The binder covers a surface of Proline-rich protein 6 made largely of loops, bordered by short stretches of strand and helix. It is a 73-residue minibinder of three helices, and it meets this surface mainly through the first two and the loop that follows them. All structures and outcomes here come from computational prediction rather than measurement.

Target sequence: MSTMSKLVEKKGSCHCGRVRFTVDLPTEVTVVDCNCSICQRKGGPHLIVSQSRFRLDPESDQFLTKYQFGTKTAQHFFCNVCGVHPFSIPRSNPDGWDLHVGCLEDVGDIQITVEPFDGQNWEQQRSLAHLSSES

Starting binder sequence: DYFYQFKLLNALKEKGHPRADELKERFYAAAYKIAALDPNYDPRNPDAYDSVDFAEIERLQAEIRRLAEEVLQ

Consider first P39A, in the starting binder's second helix. It is predicted to help binding greatly. Pro39 has no persistent contact with the target, whereas Ala39 rests against target Gln120. Removing the proline ring may also let the end of the helix settle, since binder Leu37 and Tyr41 gain contacts with target Thr71 and Gly70, respectively. This variant becomes the current lead.

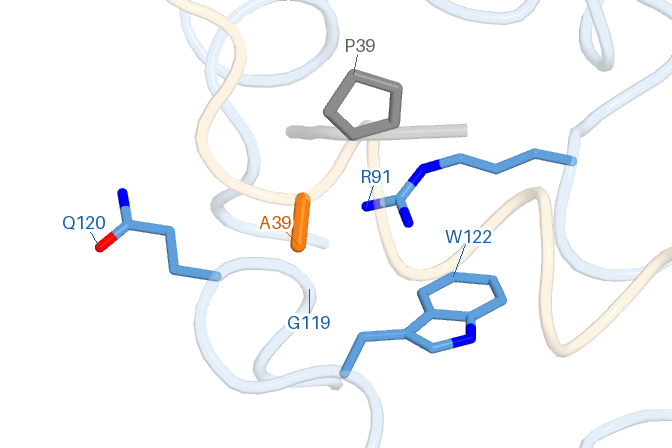
P39A near target Arg91, Gln120 and Trp122, with the old binder laid onto the new pose, the old side chain gray, the new one orange and target residues blue. In every panel, a dashed line is a polar contact in that particular model; only those that persist from model to model count as bonds in the text.

The complex bearing F6L and K7W, both in the first helix, is predicted to be far looser than with the current lead. Binder Phe6 ordinarily lies against target Pro94 and Asp95, while Lys7 grazes target Gln51. The variant has no reliable pose, so lost ring packing and added tryptophan bulk remain only possible explanations.

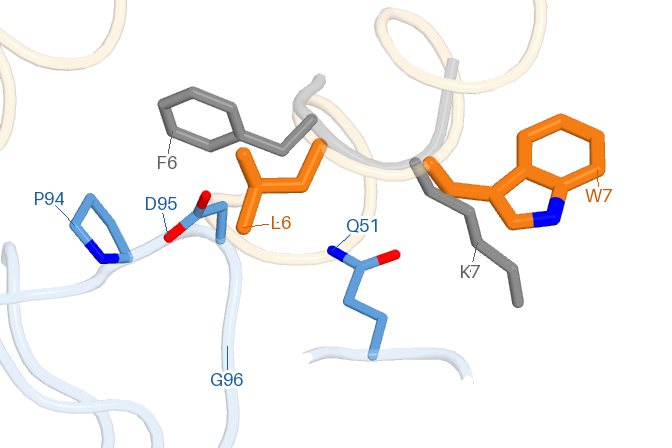
F6L and K7W laid onto the earlier pose, near target Gln51, Pro94 and Asp95.

After D1T at the amino terminus and A36K in the second helix, the computed affinity is much lower. Lys36 trades alanine's packing against target Trp122 and Glu123 for a salt bridge to that glutamate, and Thr1 loses a marginal contact with target Gln75. The binder shifts, suggesting that a long side chain may fit poorly at position 36 despite its complementary charge.

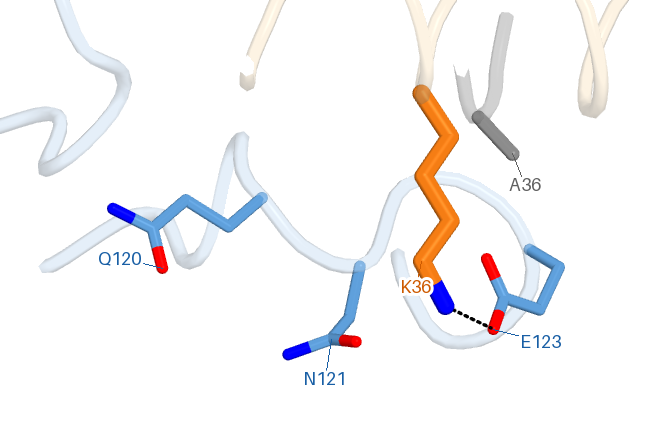
A36K near target Gln120 and Glu123, with the old binder laid onto the new pose.

Given F3M in the first helix and A31I in the second, the binder is expected to bind more readily. Met3 keeps phenylalanine's packing against target Gln51, Ile89, Asp95, Gly96 and Trp97, though a backbone hydrogen bond disappears. Ile31 sits against target Pro94, which alanine scarcely reached. Either replacement could improve the nonpolar fit, and both enter the current lead.

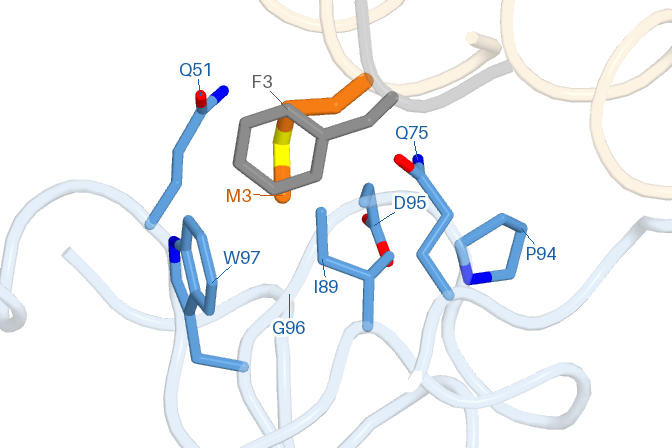
F3M among target Gln51, Ile89, Asp95 and Trp97.

The next trial pairs A35P and L37N in the second helix, which together hurt predicted binding. Ala35 nestles against target Thr73, Arg91 and Trp122, its backbone hydrogen bonding to the arginine; Pro35 makes only glancing contacts. Binder Asn37 and Asp38 both lose contacts with target Thr71. Proline may distort the helix, although the loss of leucine could also contribute.

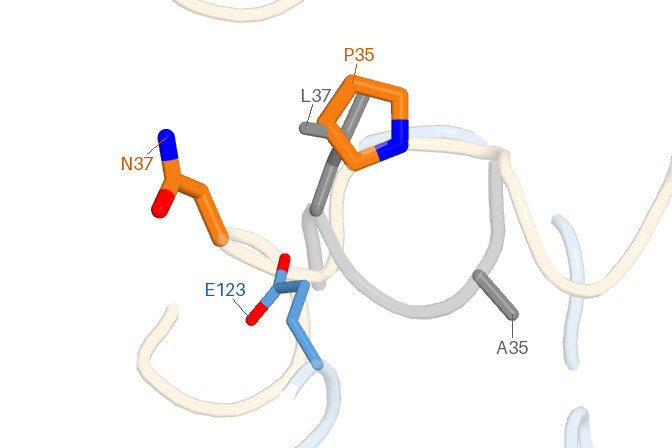
A35P and L37N with target Glu123, the old binder laid onto the new pose.

The modelled complex with M3L, A35H and N40S is likely far looser than with the current lead. No dependable pose emerges to explain this. Histidine may crowd the space beside target Arg91 and Trp122, or branched leucine may fit less well than methionine against target Ile89 and Trp97. Binder Asn40, in the loop, only brushes target Gln120 beforehand.

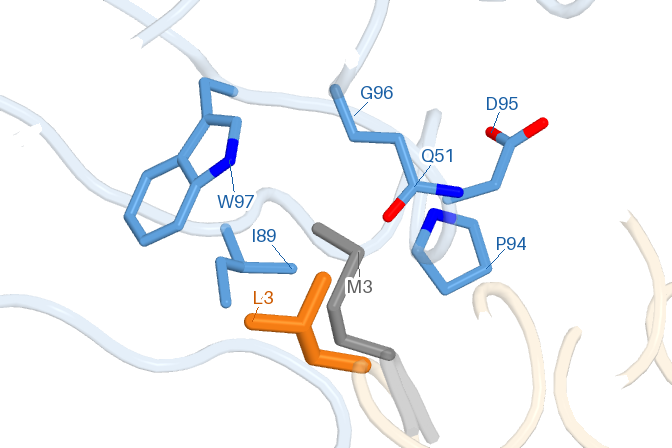
M3L laid onto the earlier pose, near target Gln51, Ile89 and Trp97.

After Y28N in the second helix, the predicted affinity is about the same. Tyr28 hydrogen bonds to target Ser92 and Asn93 and lies against Pro94, Asp95 and Ala129, whereas Asn28 merely skims the proline. These tyrosine contacts therefore appear dispensable, however extensive they look. The current lead keeps Tyr28.

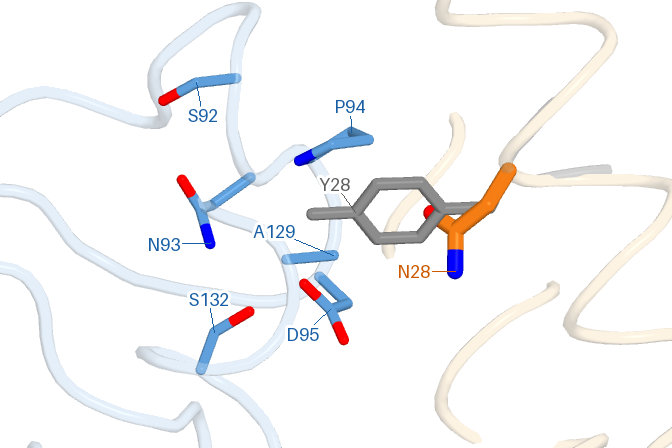
Y28N near target Ser92, Asn93, Pro94 and Asp95.

Carrying K24T and A35E in its second helix, the binder is expected to bind much less readily. Threonine removes the charge that pairs Lys24 with target Asp95. Glutamate might seem to complement target Arg91, but may need more room than Ala35 occupies. Because the variant cannot be placed reliably, both explanations are tentative.

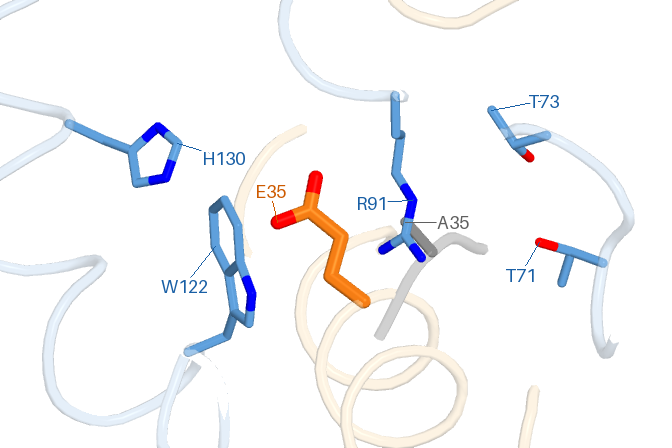
A35E near target Thr73, Arg91 and Trp122.

Consider next F6R, Y28R and Y49H, which are predicted to hurt binding severely. The pose shifts, and Arg6 takes over the patch around target Gln51 and Ile89 that binder Met3 loses. Arg28 forms a salt bridge with target Asp95, while loop residue His49 keeps target Gly70 but loses Thr71. The new polar bonds apparently fail to repay the disrupted packing.

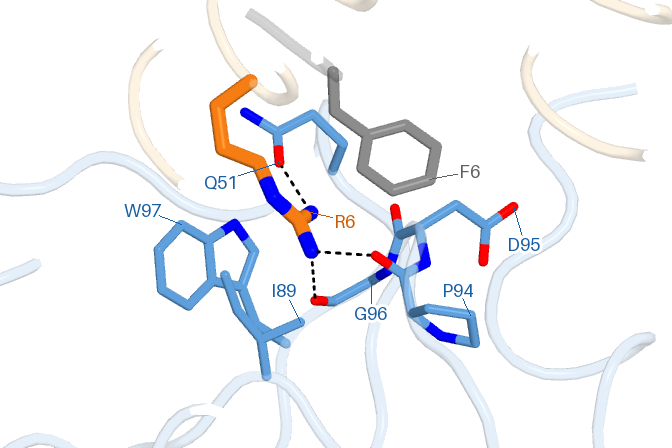
F6R near target Gln51, Ile89 and Asp95, with the old binder laid onto the new pose.

The complex bearing M3A and Y41R is computed to be much looser than with the current lead. Alanine removes most of the side chain that reaches target Ile89 and Trp97, and arginine replaces a loop aromatic lying against target Phe69 and Gly70. Either loss could matter, but there is no trustworthy pose to distinguish them.

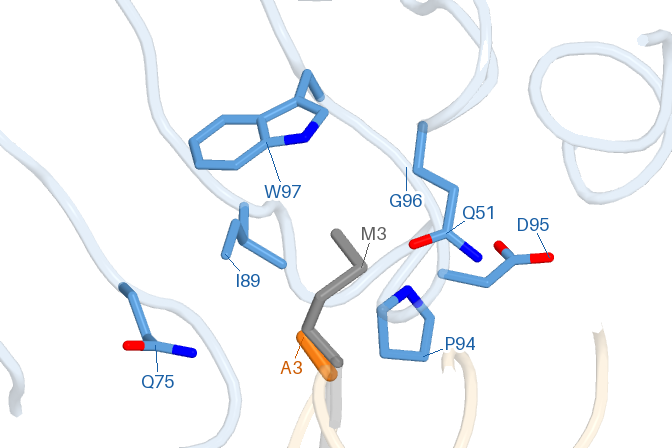
M3A laid onto the earlier pose, near target Gln51, Ile89 and Trp97.

After D1W, Y32W and I34Y, the modelled affinity is far lower. In the second helix, Trp32 extends from target Trp122 to Ser92 and Ser127, but binder Ala35 loses its packing against Trp122. Tyr34 only grazes target Thr71, where isoleucine packed, and position 1 remains peripheral. The larger rings may prevent the helix from seating closely.

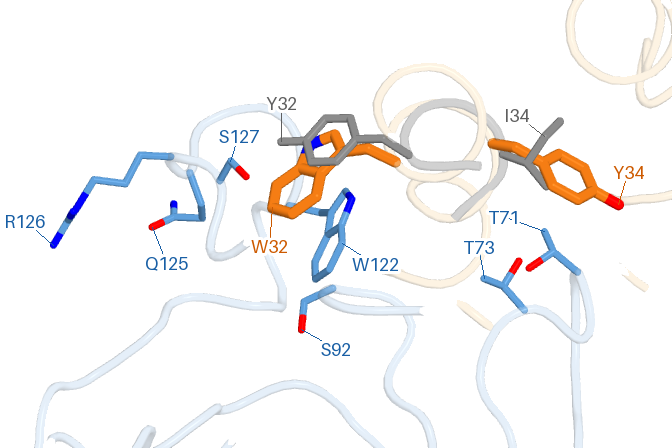
Y32W and I34Y near target Thr71, Ser92, Trp122 and Ser127.

With K7R in the first helix, the binder is predicted to bind about as before. Arginine lies against target Gln51 just as lysine does, consistent with an exchange that preserves a long, positively charged side chain. The current lead is unchanged.

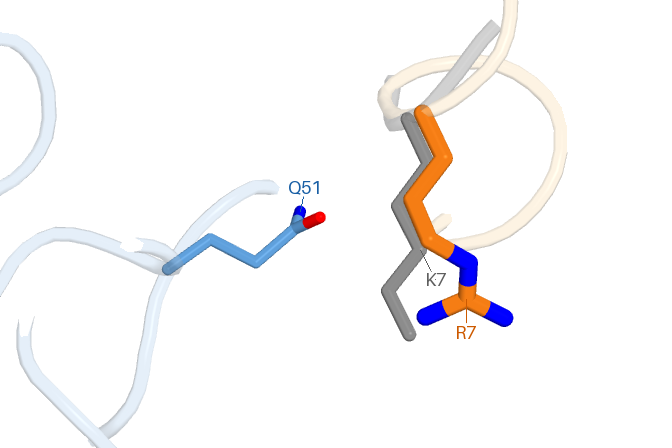
K7R beside target Gln51.

Turning to K7E, this replacement leaves predicted binding essentially unchanged. Glutamate keeps the contact with target Gln51 and adds a hydrogen bond to it. Charge seems to matter little beside this neutral amide, which can both donate and accept hydrogen bonds. Lys7 is retained.

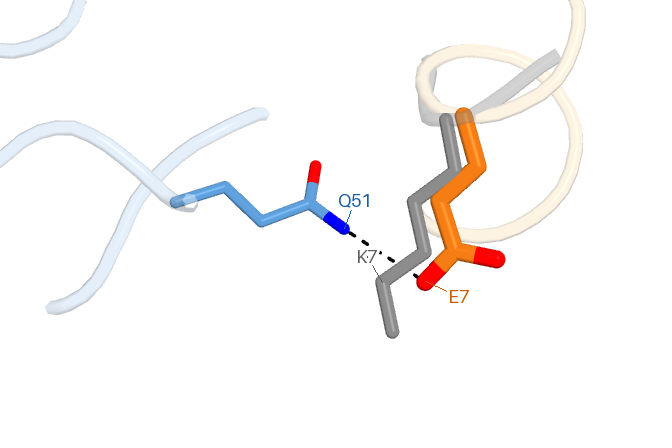
K7E beside target Gln51.

The complex with A35P, A39V and Y49W is expected to be looser than with the current lead. Val39 gains packing against target Cys36, Gly119 and Gln120 and a backbone hydrogen bond with target Ser37. However, Pro35 again gives up the bond to target Arg91, and Trp49 loses target Thr71. These losses plausibly outweigh the gains.

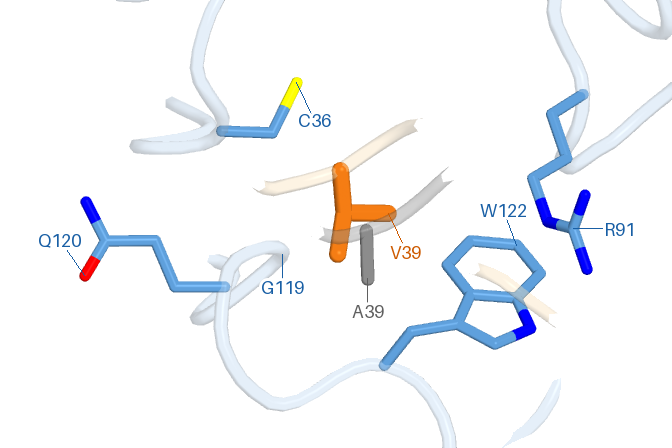
A39V near target Cys36, Gly119 and Gln120.

After Y2F, N40S and Y41M, the computed affinity is lower. In the first helix, Phe2 preserves tyrosine's contacts with target Thr73 and Pro94. In the loop, Ser40 loses a faint contact with target Gln120, and Met41 keeps target Gly70 but loses Phe69. Lost aromatic packing is a reasonable cause, though this trial does not isolate it.

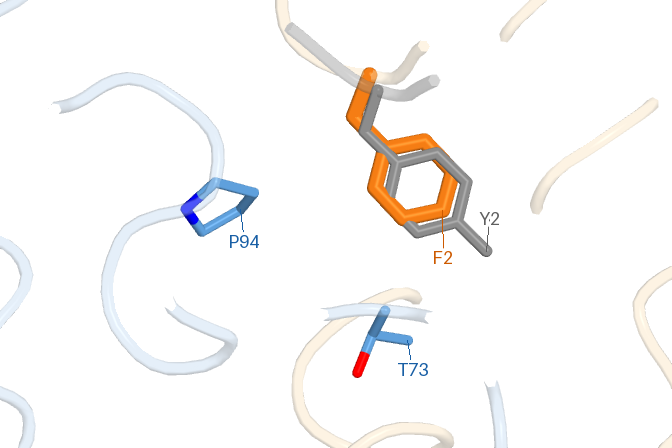
Y2F beside target Thr73 and Pro94.

Bearing I31F, I34L and Y41A, the binder is predicted to bind less readily. Phe31 reaches beyond target Pro94 to Thr73 and Arg91, and Leu34 adds a backbone hydrogen bond to target Thr71. Meanwhile, Ala41 loses target Gly70, and binder Lys24 loses its salt bridge. Crowding at position 31 or reduced loop packing could be responsible.

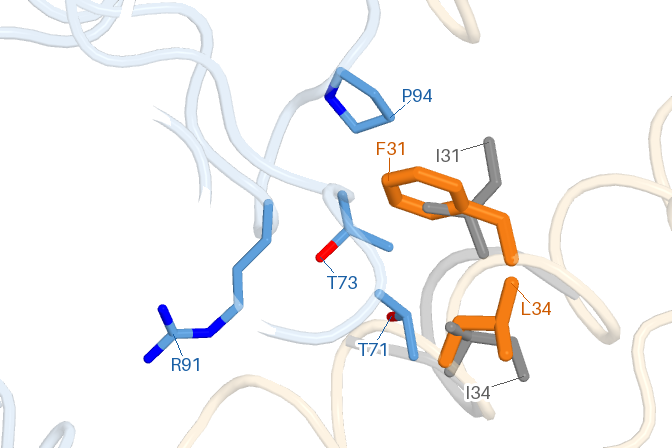
I31F and I34L near target Thr71, Thr73, Arg91 and Pro94.

Consider now I34L with A55S and E58D, the latter two in the third helix. Together they help predicted binding. Leu34 rests against target Thr71 as isoleucine did, and positions 55 and 58 have no lasting target contact before or after. Binder Tyr32 gains packing against target Ser92, but the contacts do not clearly explain the improvement. All three replacements join the current lead.

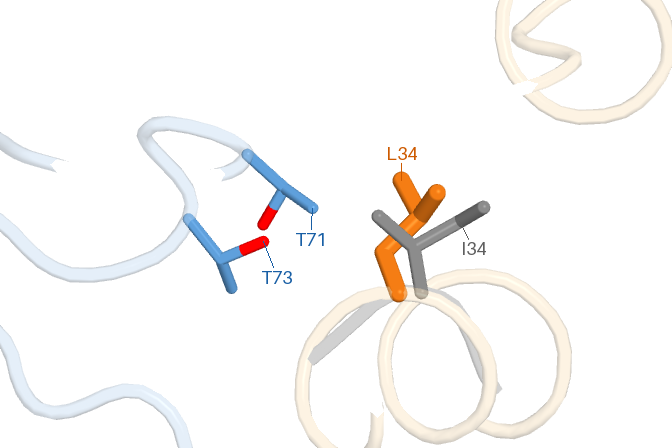
I34L beside target Thr71 and Thr73.

The modelled complex bearing Y32F and L37R is likely far looser than with the current lead. Lacking the hydroxyl, Phe32 stays against target Trp122 but loses hydrogen bonds to Ser127 and the backbones of Ser92 and Leu128. Arg37 scarcely meets target Thr71, which also loses binder Phe54. Either disruption could account for the decline.

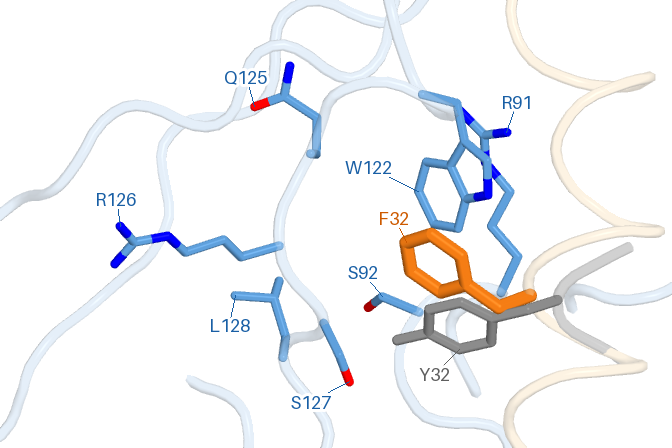
Y32F near target Ser92, Trp122, Ser127 and Leu128.

After I31Y, the predicted affinity is much lower. Tyr31 keeps target Pro94 and adds packing against Thr73 and Arg91, with a hydrogen bond to the arginine's backbone. Binder Tyr28 loses its packing, yet the tolerance of Y28N argues against that as the sole cause. More plausibly, the ring is too large for the helix to seat well, which also fits the trial containing I31F.

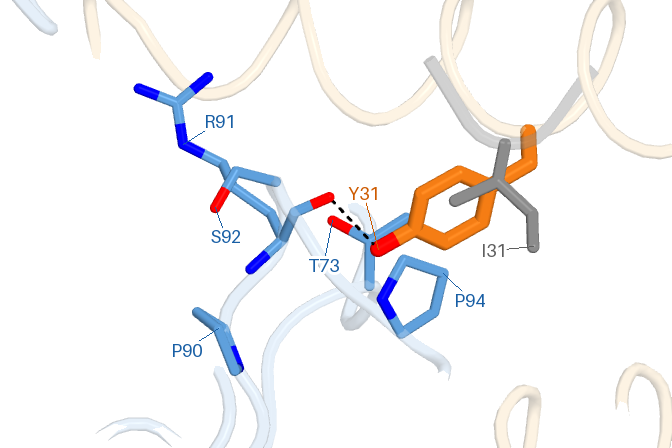
I31Y near target Thr73, Arg91 and Pro94.

The best design overall carries F3M, A31I, I34L, P39A, A55S and E58D. Its interface is modelled with confidence, and it is predicted to bind far better than the starting design.

Final binder sequence: DYMYQFKLLNALKEKGHPRADELKERFYAAIYKLAALDANYDPRNPDAYDSVDFSEIDRLQAEIRRLAEEVLQ

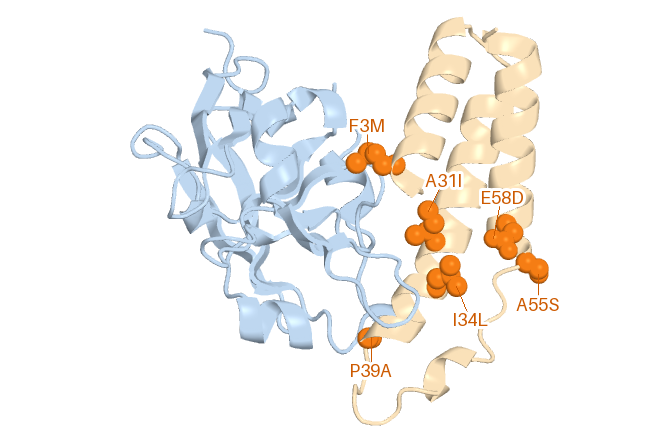
The final complex, with the target pale blue, the binder pale orange and side chains that differ from the start as orange spheres.

The predictions favor a close, largely nonpolar fit to this target. Binder Met3 supplies a flexible hydrophobic chain for target Ile89 and Trp97, while the rings of Tyr2 and Phe6 and the medium-sized Ile31 surround target Pro94. Small alanines suit binder positions 35, 36 and 39, facing target Arg91, Trp122 and Gln120, and Tyr32 offers both a ring and a hydroxyl near target Trp122 and Ser127. The target loop from Phe69 to Thr71 is met by aliphatic Leu34 and Leu37, hydrogen bonding Asp38, and aromatic Tyr41 and Tyr49. Binder position 7 tolerates either charge, and position 28 tolerates asparagine.

The predictions disfavor proline at binder position 39 and tyrosine at 31, each tested alone. Less certainly, because the replacements come in combinations, they disfavor enlarging Ala35 or Ala36, truncating Met3, and replacing Phe6, Tyr32, Leu37 or Tyr41. On this surface, they favor preserving close packing over adding a hydrogen bond or salt bridge that disturbs it.